Biochemist: The target is peptide deformylase from Mesangiospermae: MNSLLFFISALQIIVLEDTKEYISYDQKDVIKAQERRPFDLLVILNPKLKKKGNRTAFFFEGCLSVDGFRAVVERHLQVEVTGLSRDGKPIKVDASGWKARILQHECDHLDGTLYVDKMVPRTFRTVQNIDLPLAVGCPKLGAR

The starting minibinder is: MKKLYLKAKKNDSFENGNGVDVVDKDDPIFEEFKEILRKYRDGVKLSVEGNYIVIEYDEDSPQ

Backbone model:
């Protein structure tokens, strides 16, 4: 077995960016509730995520592979992600709010986990219905 | 091309009833739906037909 083949099969990468332009497409109330702030391109090789603290919140999530749908997922509000930078140097990223939720979402993808695996029951809906009330017994969005 | 039909119960909180919304977490068909999403990824086509969420995929093109 060639060592190159083993190395390629072990490499995991997350790439994320959230610019002022991307954020401007959403409503200000939503952006504020999400604690969404811009951040520059972030590349992490072989990321390892650690959840920080006990605070969580419930937000709608979606992804391109589940086009046109959203569901509510509980995420930690603070995380630490370690790994290697694009240059191969050790990095540690401390994130909160929206960035922390994205990192959890993307790191889950690397483990074969989709948001529909973690969603609150009865919250899976089309994007057109995202503003309709949640079913009785569902947690409140935005804080815990 | 294959299709899986996932029947969803309308959420009692919906005023107009136009959305397909609620699936039992442990429904075996929902488990199959999730496996199709993982296996075929960006090759799937999702749509709504009445009370069904429909996932269409080419069984010969896993990703």
């Amino acid at each position: 077995m060639n060592s190159l083949l083993f190395f390629i099969s072990a490499l995991q990468i997350i790439v994320l960016e959230d610019t002022k332009e991307y954020i401007s497409y959403d409503q200000k109330d939503v952006i504020k509730a999400q604690e969404r702030r811009p951040f520059d391109l972030l590349v992490i090789l072989n990321p390892k995520l650690k959840k920080k603290g006990n605070r969580t919140a419930f937000f709608f999530e979606g992804c391109l592979s589940v086009d046109g749908f959203r569901a509510v997922v509980e995420r930690h509000l603070q995380v630490e992600v370690t790994g290697l930078s694009r240059d191969g140097k050790p990095i540690k990223v401390d994130a909160s709010g929206w960035k922390a939720r994205i990192l959890q979402h993307e790191c889950d993808h690397l483990d074969g986990t989709l948001y529909v695996d973690k969603m609150v029951p009865r919250t899976f809906r089309t994007v057109q219905n995202i503003d309709l009330p949640l079913a009785v017994g569902c947690p409140k969005l935005g804080a815990r | 091309m294959k299709k899986l039909y996932l029947k969803a119960k309308k959420n009692d909180s919906f005023e107009n009833g136009n959305g397909v919304d609620v699936v039992d977490k442990d429904d075996p068909i929902f488990e199959e739906f999730k496996e199709i999403l993982r296996k075929y990824r960006d090759g799937v086509k999702l749509s709504v037909e009445g009370n069904y969420i429909v996932i269409e995929y080419d069984e010969d093109s896993p990703q």

Structural biologist: Every structure and binding outcome discussed here is computed rather than measured.

Biochemist: The first variant swaps binder Asn11 to His, Asn18 to Gly and Leu37 to Lys. Asn11 rests on target Ala135, Asn18 grazes target Asn129, and Leu37, in the helix, sits against target Val66 and Leu114. Does this help or hurt?

Structural biologist: It hurts predicted binding badly, leaving no reliable pose. Putting a charged lysine against nonpolar side chains is a plausible cause, though the swaps cannot be separated.

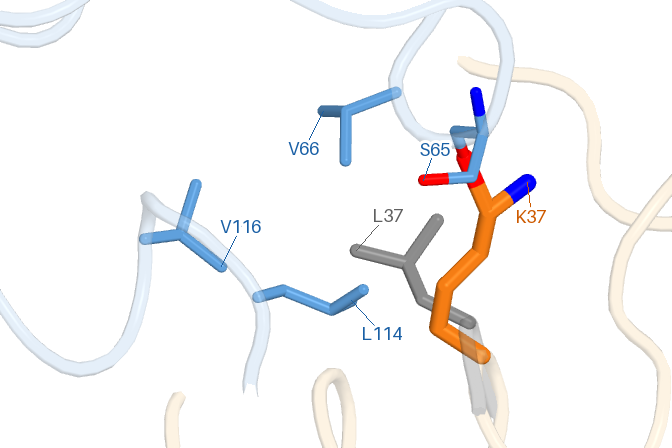
Leu37 to Lys near target Val66 and Leu114, with the old side chain gray, the new one orange and target residues blue. Only one of the repeated predictions is pictured each time, with dashes for its possible hydrogen bonds; the text follows the consensus of the predictions, so the two can differ.

Biochemist: Next come Gly19 to Val, Val23 to Glu, Phe30 to Asn and Ile36 to Phe. Loop residues Gly19 and Val23 skim target Asn129 and Arg122, respectively. In the helix, Phe30 meets target Met119 and Ile36 has no steady partner. What happens to the complex?

Structural biologist: It is predicted to weaken sharply, and the binder's placement becomes uncertain. Polar asparagine may be a poor substitute for a ring against methionine.

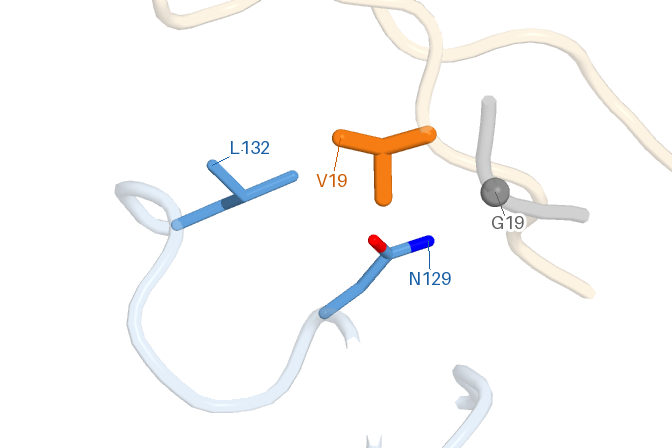
Gly19 to Val near target Asn129 and Leu132, with the variant overlaid on the earlier pose.

Biochemist: Do Phe14 to Tyr and Lys34 to Leu improve or worsen binding? Loop residue Phe14 nestles against target Arg125, Asn129 and Leu132, while helical Lys34 touches target Val116 and salt-bridges to Asp117.

Structural biologist: They greatly worsen modelled binding, and no trustworthy pose emerges. Leucine cannot form that salt bridge, and tyrosine's hydroxyl may also fit poorly.

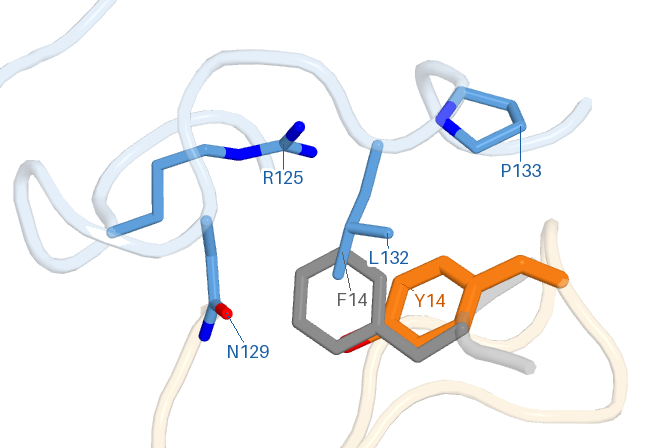
Phe14 to Tyr near target Arg125, Asn129 and Leu132, overlaid on the earlier pose.

Biochemist: Now Phe14 to Tyr comes with Asp42 to Ser, Val44 to Ala and Leu46 to Tyr. Loop residues Asp42 and Val44 brush target Ser65, and Leu46, on the second strand, lies against target Val66 and Phe69. Does this outperform the incumbent, our starting design?

Structural biologist: No, it is predicted to underperform by far, with no dependable placement. The nonpolar patch under Leu46 may not accommodate a larger ring with a polar tip.

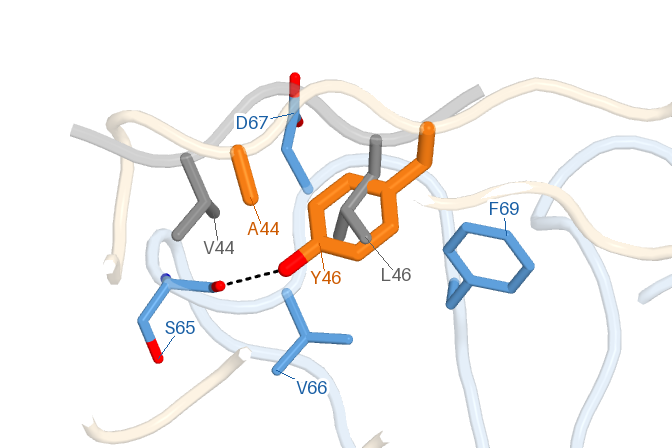
Leu46 to Tyr and Val44 to Ala near target Ser65, Val66 and Phe69.

Biochemist: Take Phe33 to Ile, Lys34 to Ala and Val44 to Thr. Helical Phe33 contacts target Phe124, Lys34 pairs with target Asp117, and Val44 grazes target Ser65. Stronger binder, weaker binder or no change?

Structural biologist: A much weaker predicted binder, without a convincing pose. Removing the Lys34 charge again accompanies a large loss, which suggests the salt bridge matters.

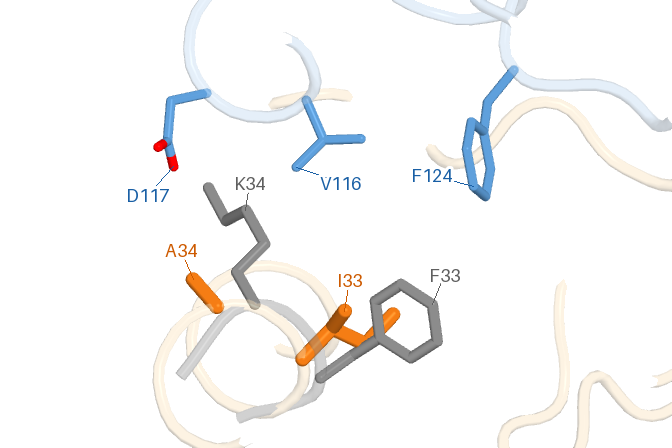
Lys34 to Ala and Phe33 to Ile near target Val116, Asp117 and Phe124, overlaid on the earlier pose.

Biochemist: What about Phe14 to Ile, Asp21 to Gln, Val22 to Tyr and Leu46 to Tyr? In the loop with Phe14, Asp21 salt-bridges to target Arg125 and Val22 leans on target Arg122. Leu46 covers target Val66 and Phe69. Help or hurt?

Structural biologist: They hurt severely in the prediction, and the binding mode is unresolved. Tyr46 is a recurring suspect, but the loop swaps could also be responsible.

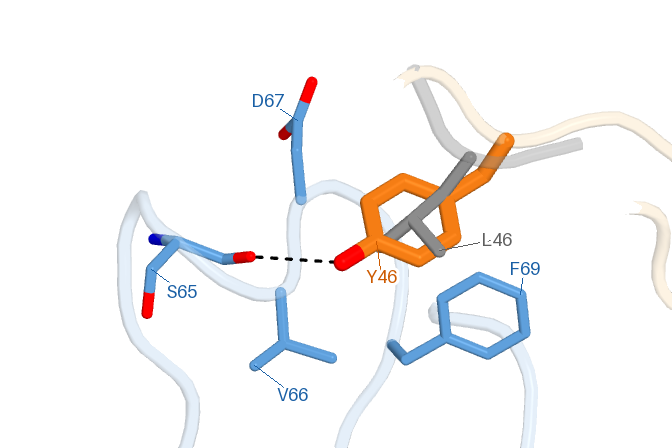
Leu46 to Tyr near target Val66 and Phe69.

Biochemist: Phe14 to Tyr is now paired with Arg38 to Met. Helical Arg38 hydrogen-bonds to the target's Gly112 backbone and salt-bridges to its Asp117. What does that do to the complex?

Structural biologist: It is expected to weaken greatly, with no clear pose. Methionine cannot replace arginine's polar interactions, although Tyr14, shared with other poor variants, may contribute.

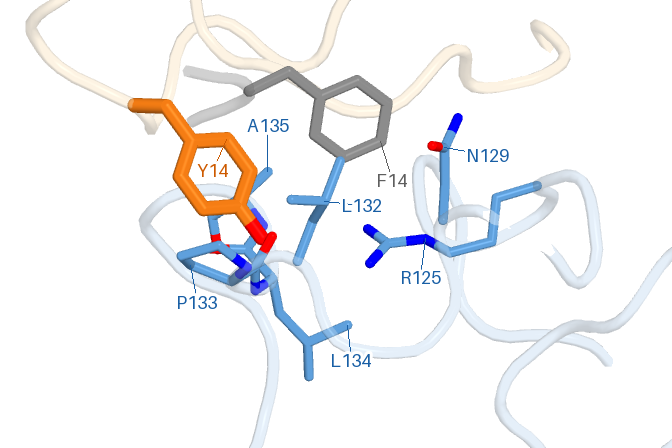
Phe14 to Tyr near target Arg125, Asn129 and Leu132, superimposed on the earlier pose.

Biochemist: Consider Lys7 to Asn, Asn18 to Glu, Tyr40 to His and Pro62 to Glu. Only Asn18 reaches the target, lightly, at Asn129. Does binding improve or worsen?

Structural biologist: Neither; the prediction looks neutral, so the incumbent stays. Glu18 grazes target Leu132, and binder Ser13 stops resting on target Pro133. The other swapped positions still lack steady contacts, probably explaining their tolerance.

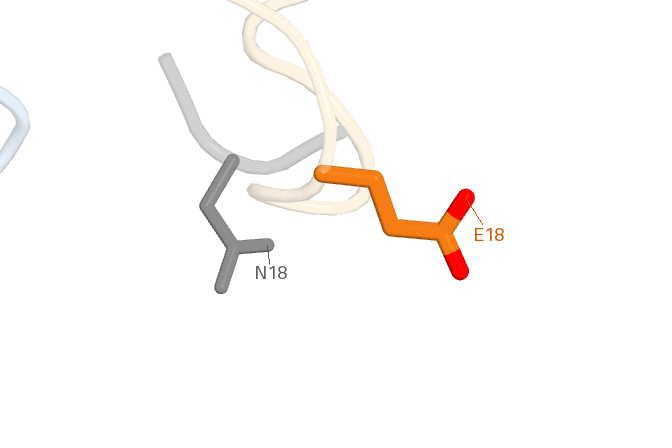
Asn18 to Glu, with the old binder overlaid on the new pose and no target residue close enough to draw.

Biochemist: Next are Ser13 to Glu and Asp42 to Gly, both in loops. Ser13 touches target Pro133 and hydrogen-bonds to the target's Leu134 backbone, while Asp42 skims target Ser65. Does this variant outperform the incumbent?

Structural biologist: Yes, it is predicted to bind better, and both swaps carry forward. Glu13 has no steady contact, Gly42 still skims Ser65, and binder Val20 settles against target Arg125. The loop may shift, but these contacts do not clearly explain the gain.

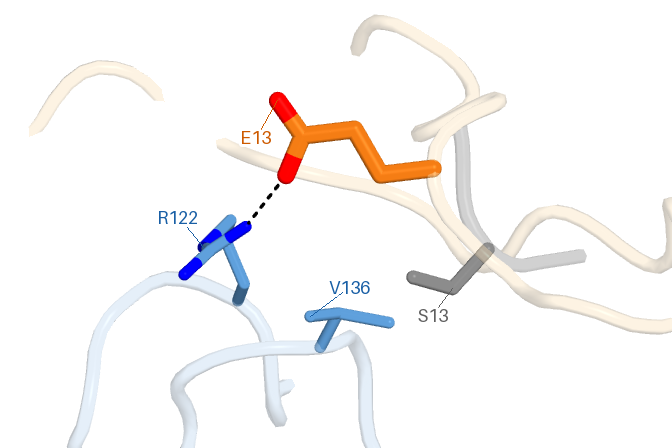
Ser13 to Glu near target Arg122 and Val136, with the old binder overlaid on the new pose.

Biochemist: Now Phe14 to Val, Val20 to Gln, Arg41 to Thr and Ile53 to Phe. Phe14 here only brushes target Arg122, Pro133 and Leu134. Val20 meets target Arg125, Arg41 grazes target Ser65, and Ile53, on the third strand, contacts target Phe69 and Phe124. Stronger, weaker or unchanged?

Structural biologist: Far weaker, as computed. Val14 grazes target Ala135, Gln20 lies against target Arg125 and Leu132, Thr41 presses on Ser65, and Phe53 keeps the aromatic partners. The contacts leave so large a loss unexplained.

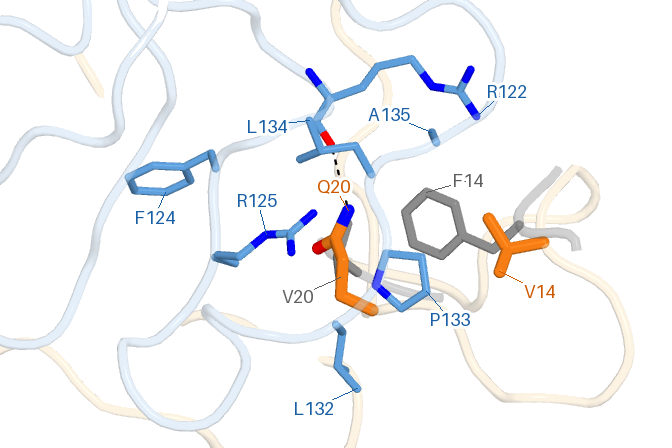
Val20 to Gln and Phe14 to Val near target Arg125, Leu132 and Ala135.

Biochemist: Do Asn18 to Asp, Phe30 to Trp and Ile53 to His help or hurt? Asn18 currently has no steady partner, Phe30 rests on target Met119, and Ile53 on target Phe69 and Phe124.

Structural biologist: They hurt predicted binding heavily, and no pose is credible. Histidine may be too polar for that aromatic patch, or tryptophan too bulky beside the methionine.

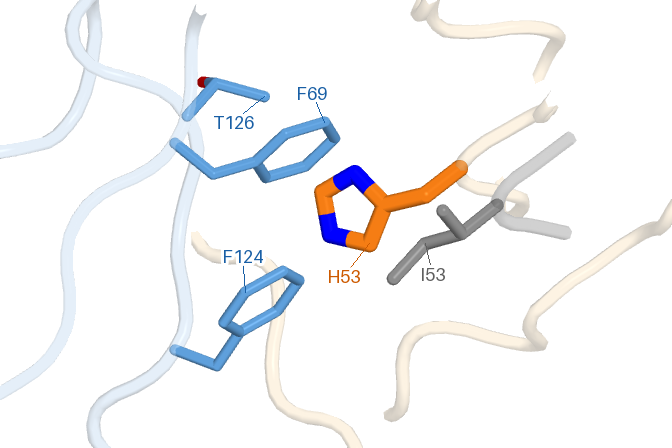
Ile53 to His near target Phe69, Phe124 and Thr126.

Biochemist: Then come Glu13 to Asp, Val22 to Phe, Leu46 to Phe and Val48 to Ala. Glu13 lacks a steady partner, and Val22 touches target Arg122. Leu46 contacts target Val66 and Phe69, while its strand neighbor Val48 brushes target Phe69 and Thr126. How does the complex respond?

Structural biologist: The modelled complex weakens drastically, with no settled pose. Phenylalanine at 46 fares like tyrosine, hinting that bulk is a problem, though neither appears alone.

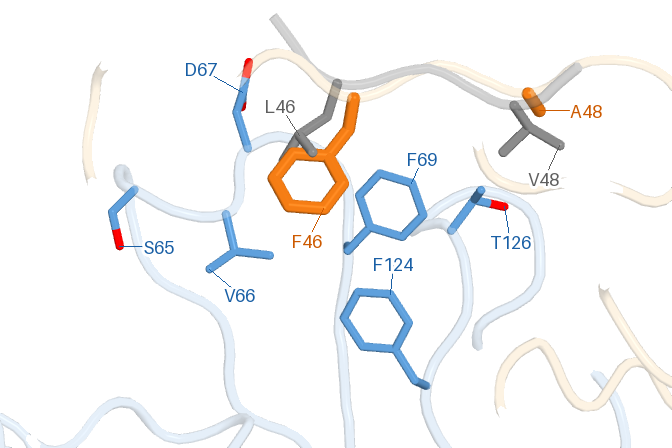
Leu46 to Phe and Val48 to Ala near target Val66, Phe69 and Thr126.

Biochemist: Take Glu13 to Val, Phe14 to Leu, Leu37 to Asn and Val48 to Asn. Leu37 sits on target Val66, and the others make light contact at most. Is binding improved or worsened?

Structural biologist: Much worsened, by prediction, and the binder cannot be placed reliably. Asparagines probably suit the nonpolar surface around target Val66 and Phe69 poorly.

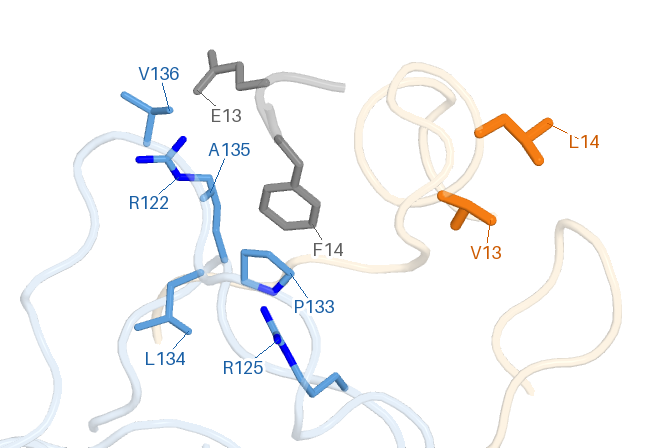
Phe14 to Leu and Glu13 to Val near target Arg122, Pro133 and Leu134, overlaid on the earlier pose.

Biochemist: Next are the loop swaps Asn11 to Asp, Gly17 to Val, Asn18 to Asp and Asp21 to Leu. Asn11 skims target Arg122 and Ala135, Asp21 now grazes target Phe124, and the others lack steady partners. Does this beat the incumbent?

Structural biologist: Yes, predicted binding improves, and all four carry forward. Leu21 lies against Phe124, and their backbones hydrogen-bond. Binder Gly19 pairs likewise with target Thr126, and the Asp18 backbone bonds to target Asn129. Val17 brushes target Leu132, Asp11 has no steady contact, and Glu13 gains target Ala135 and the Val136 backbone. A nonpolar residue at 21 may help the loop align along the target, though no swap is isolated.

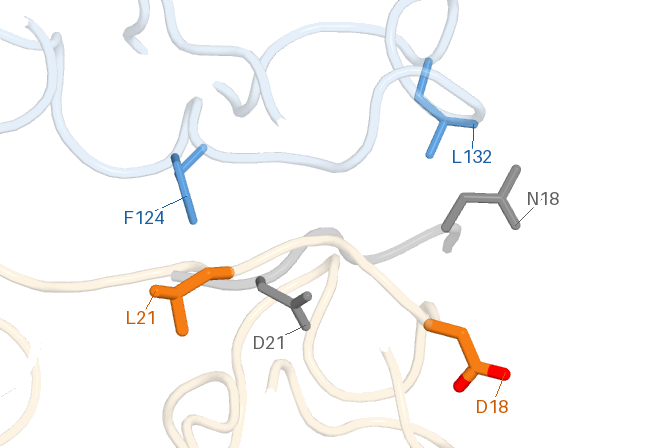
Asp21 to Leu and Asn18 to Asp near target Phe124 and Leu132.

Biochemist: How would you classify Glu13 to Val with Leu21 to Asp: stronger, weaker or unchanged? Besides those contacts, Glu13 salt-bridges to target Arg122, while Leu21 holds target Phe124.

Structural biologist: Weaker in the prediction. Val13 has no steady contact, and Asp21 only skims target Arg122, Phe124 and Asn129. Binder Lys25 gains target Pro121, but Gly19 loses its backbone bond and Val20 leaves Asn129. Losing both the salt bridge and leucine's packing probably loosens the loop.

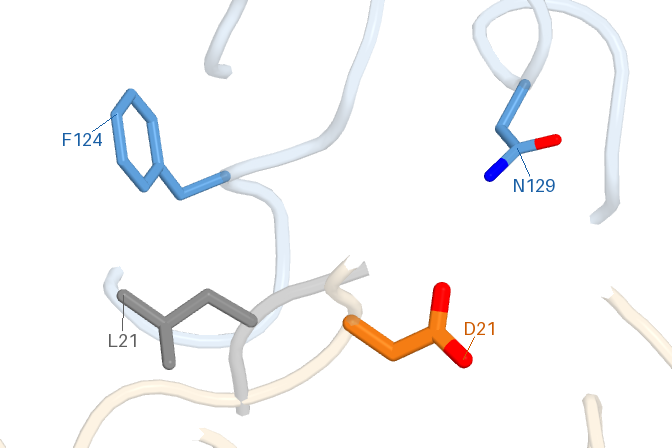
Leu21 to Asp near target Phe124 and Asn129.

Biochemist: Consider Phe14 to Leu, Asp18 to Met, Val20 to Ile and Leu46 to His. Phe14 now rests on target Leu132, Leu134 and Ala135, and Asp18 bonds to target Asn129. Val20 meets target Arg125 and Asn129, and Leu46 target Val66 and Phe69. Help or hurt?

Structural biologist: They hurt computed binding, despite some added contacts, including Ile20 with Leu132. Met18 keeps the backbone bond, but Leu14 disengages and His46 trades Val66 for target Gly68. Binder Glu13 loses target Ala135 and Val136, and Ile53 loses target Phe124. Poorer nonpolar fit at 14 and 46 may outweigh the gains.

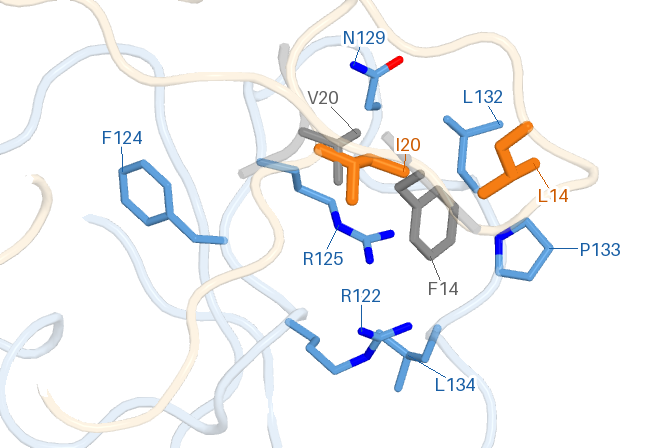
Val20 to Ile and Phe14 to Leu near target Arg125, Asn129 and Leu132.

Biochemist: What do the loop swaps Val23 to Ile, Lys25 to Leu and Ser61 to Asn do to the complex? Val23 lightly touches target Met119, Pro121 and Arg122; the others have no steady contact.

Structural biologist: They strengthen the predicted complex, making this the incumbent. Ile23 reaches target Phe124, Leu25 covers Pro121, and Asn61 stays free. Binder Val17 and Val48 settle onto target Leu132 and Phe69, while Val22, Phe30 and Phe33 lose their packing. The gain plausibly comes from matching nonpolar loop side chains to the target's rings.

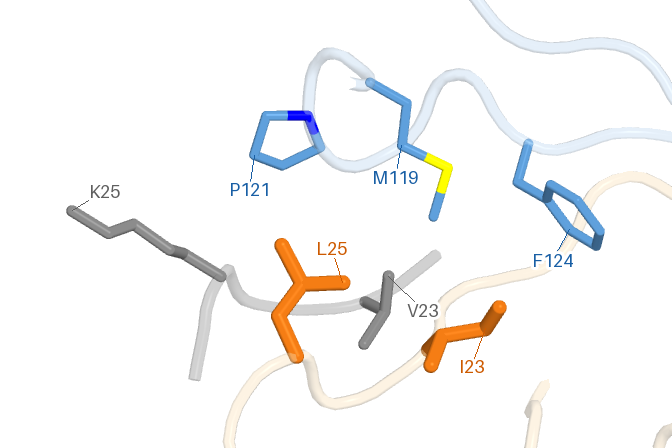
Val23 to Ile and Lys25 to Leu near target Met119, Pro121 and Phe124.

Biochemist: Do Leu37 to Val, Leu46 to Ile and Ile53 to Ala improve or worsen binding? Leu37 contacts target Val66 and Leu114, Leu46 target Val66 and Phe69, and Ile53 target Phe124.

Structural biologist: They worsen expected binding greatly. Ile46 keeps its partners, but Val37 trades Val66 for target Ser65, Ala53 loses contact, and binder Glu13 loses its salt bridge. The shorter side chains at 37 and 53 probably leave the interface underfilled.

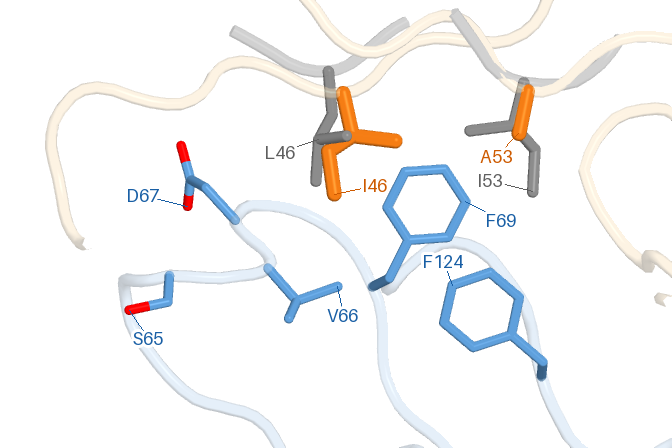
Leu46 to Ile and Ile53 to Ala near target Val66, Phe69 and Phe124.

Biochemist: Which design is best overall?

Structural biologist: The one carrying Asp11, Glu13, Val17, Asp18, Leu21, Ile23, Leu25, Gly42 and Asn61. It has a confidently modelled interface and is predicted to bind far better than the start: MKKLYLKAKKDDEFENVDGVLVIDLDDPIFEEFKEILRKYRGGVKLSVEGNYIVIEYDEDNPQ

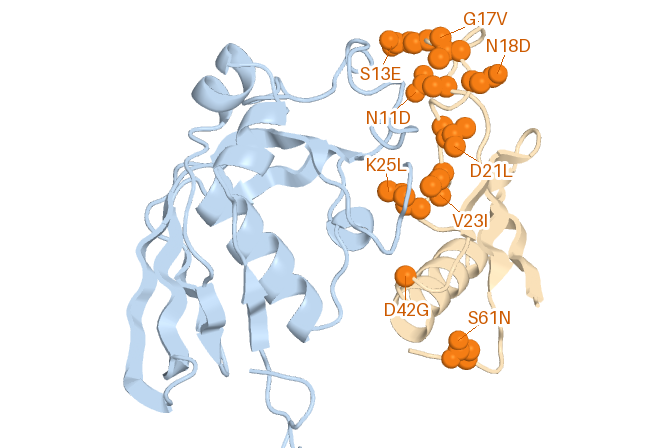
The final complex, with the target pale blue, the binder pale orange and side chains differing from the start as orange spheres.

Biochemist: What does this target want from a binder?

Structural biologist: The predictions favor a loop whose backbone at 18, 19 and 21 hydrogen-bonds to target Asn129, Thr126 and Phe124. Nonpolar side chains surround it: Phe14 and Val17 on target Leu132, Val20 along target Arg125, Ile23 on target Phe124 and Leu25 on target Pro121. Aliphatic Leu37, Leu46, Val48 and Ile53 cover the target's Val66, Phe69, Leu114 and Phe124. Charges are complementary, with Asp11 and Glu13 facing target Arg122, and Lys34 and Arg38 facing target Asp117.

Because swaps come in groups, single-position lessons remain inferences. Still, the predictions favor keeping Phe14 and the positive charges at 34 and 38, and avoiding rings at 46 and 53 and polar or shorter side chains at 37, 48 and 53.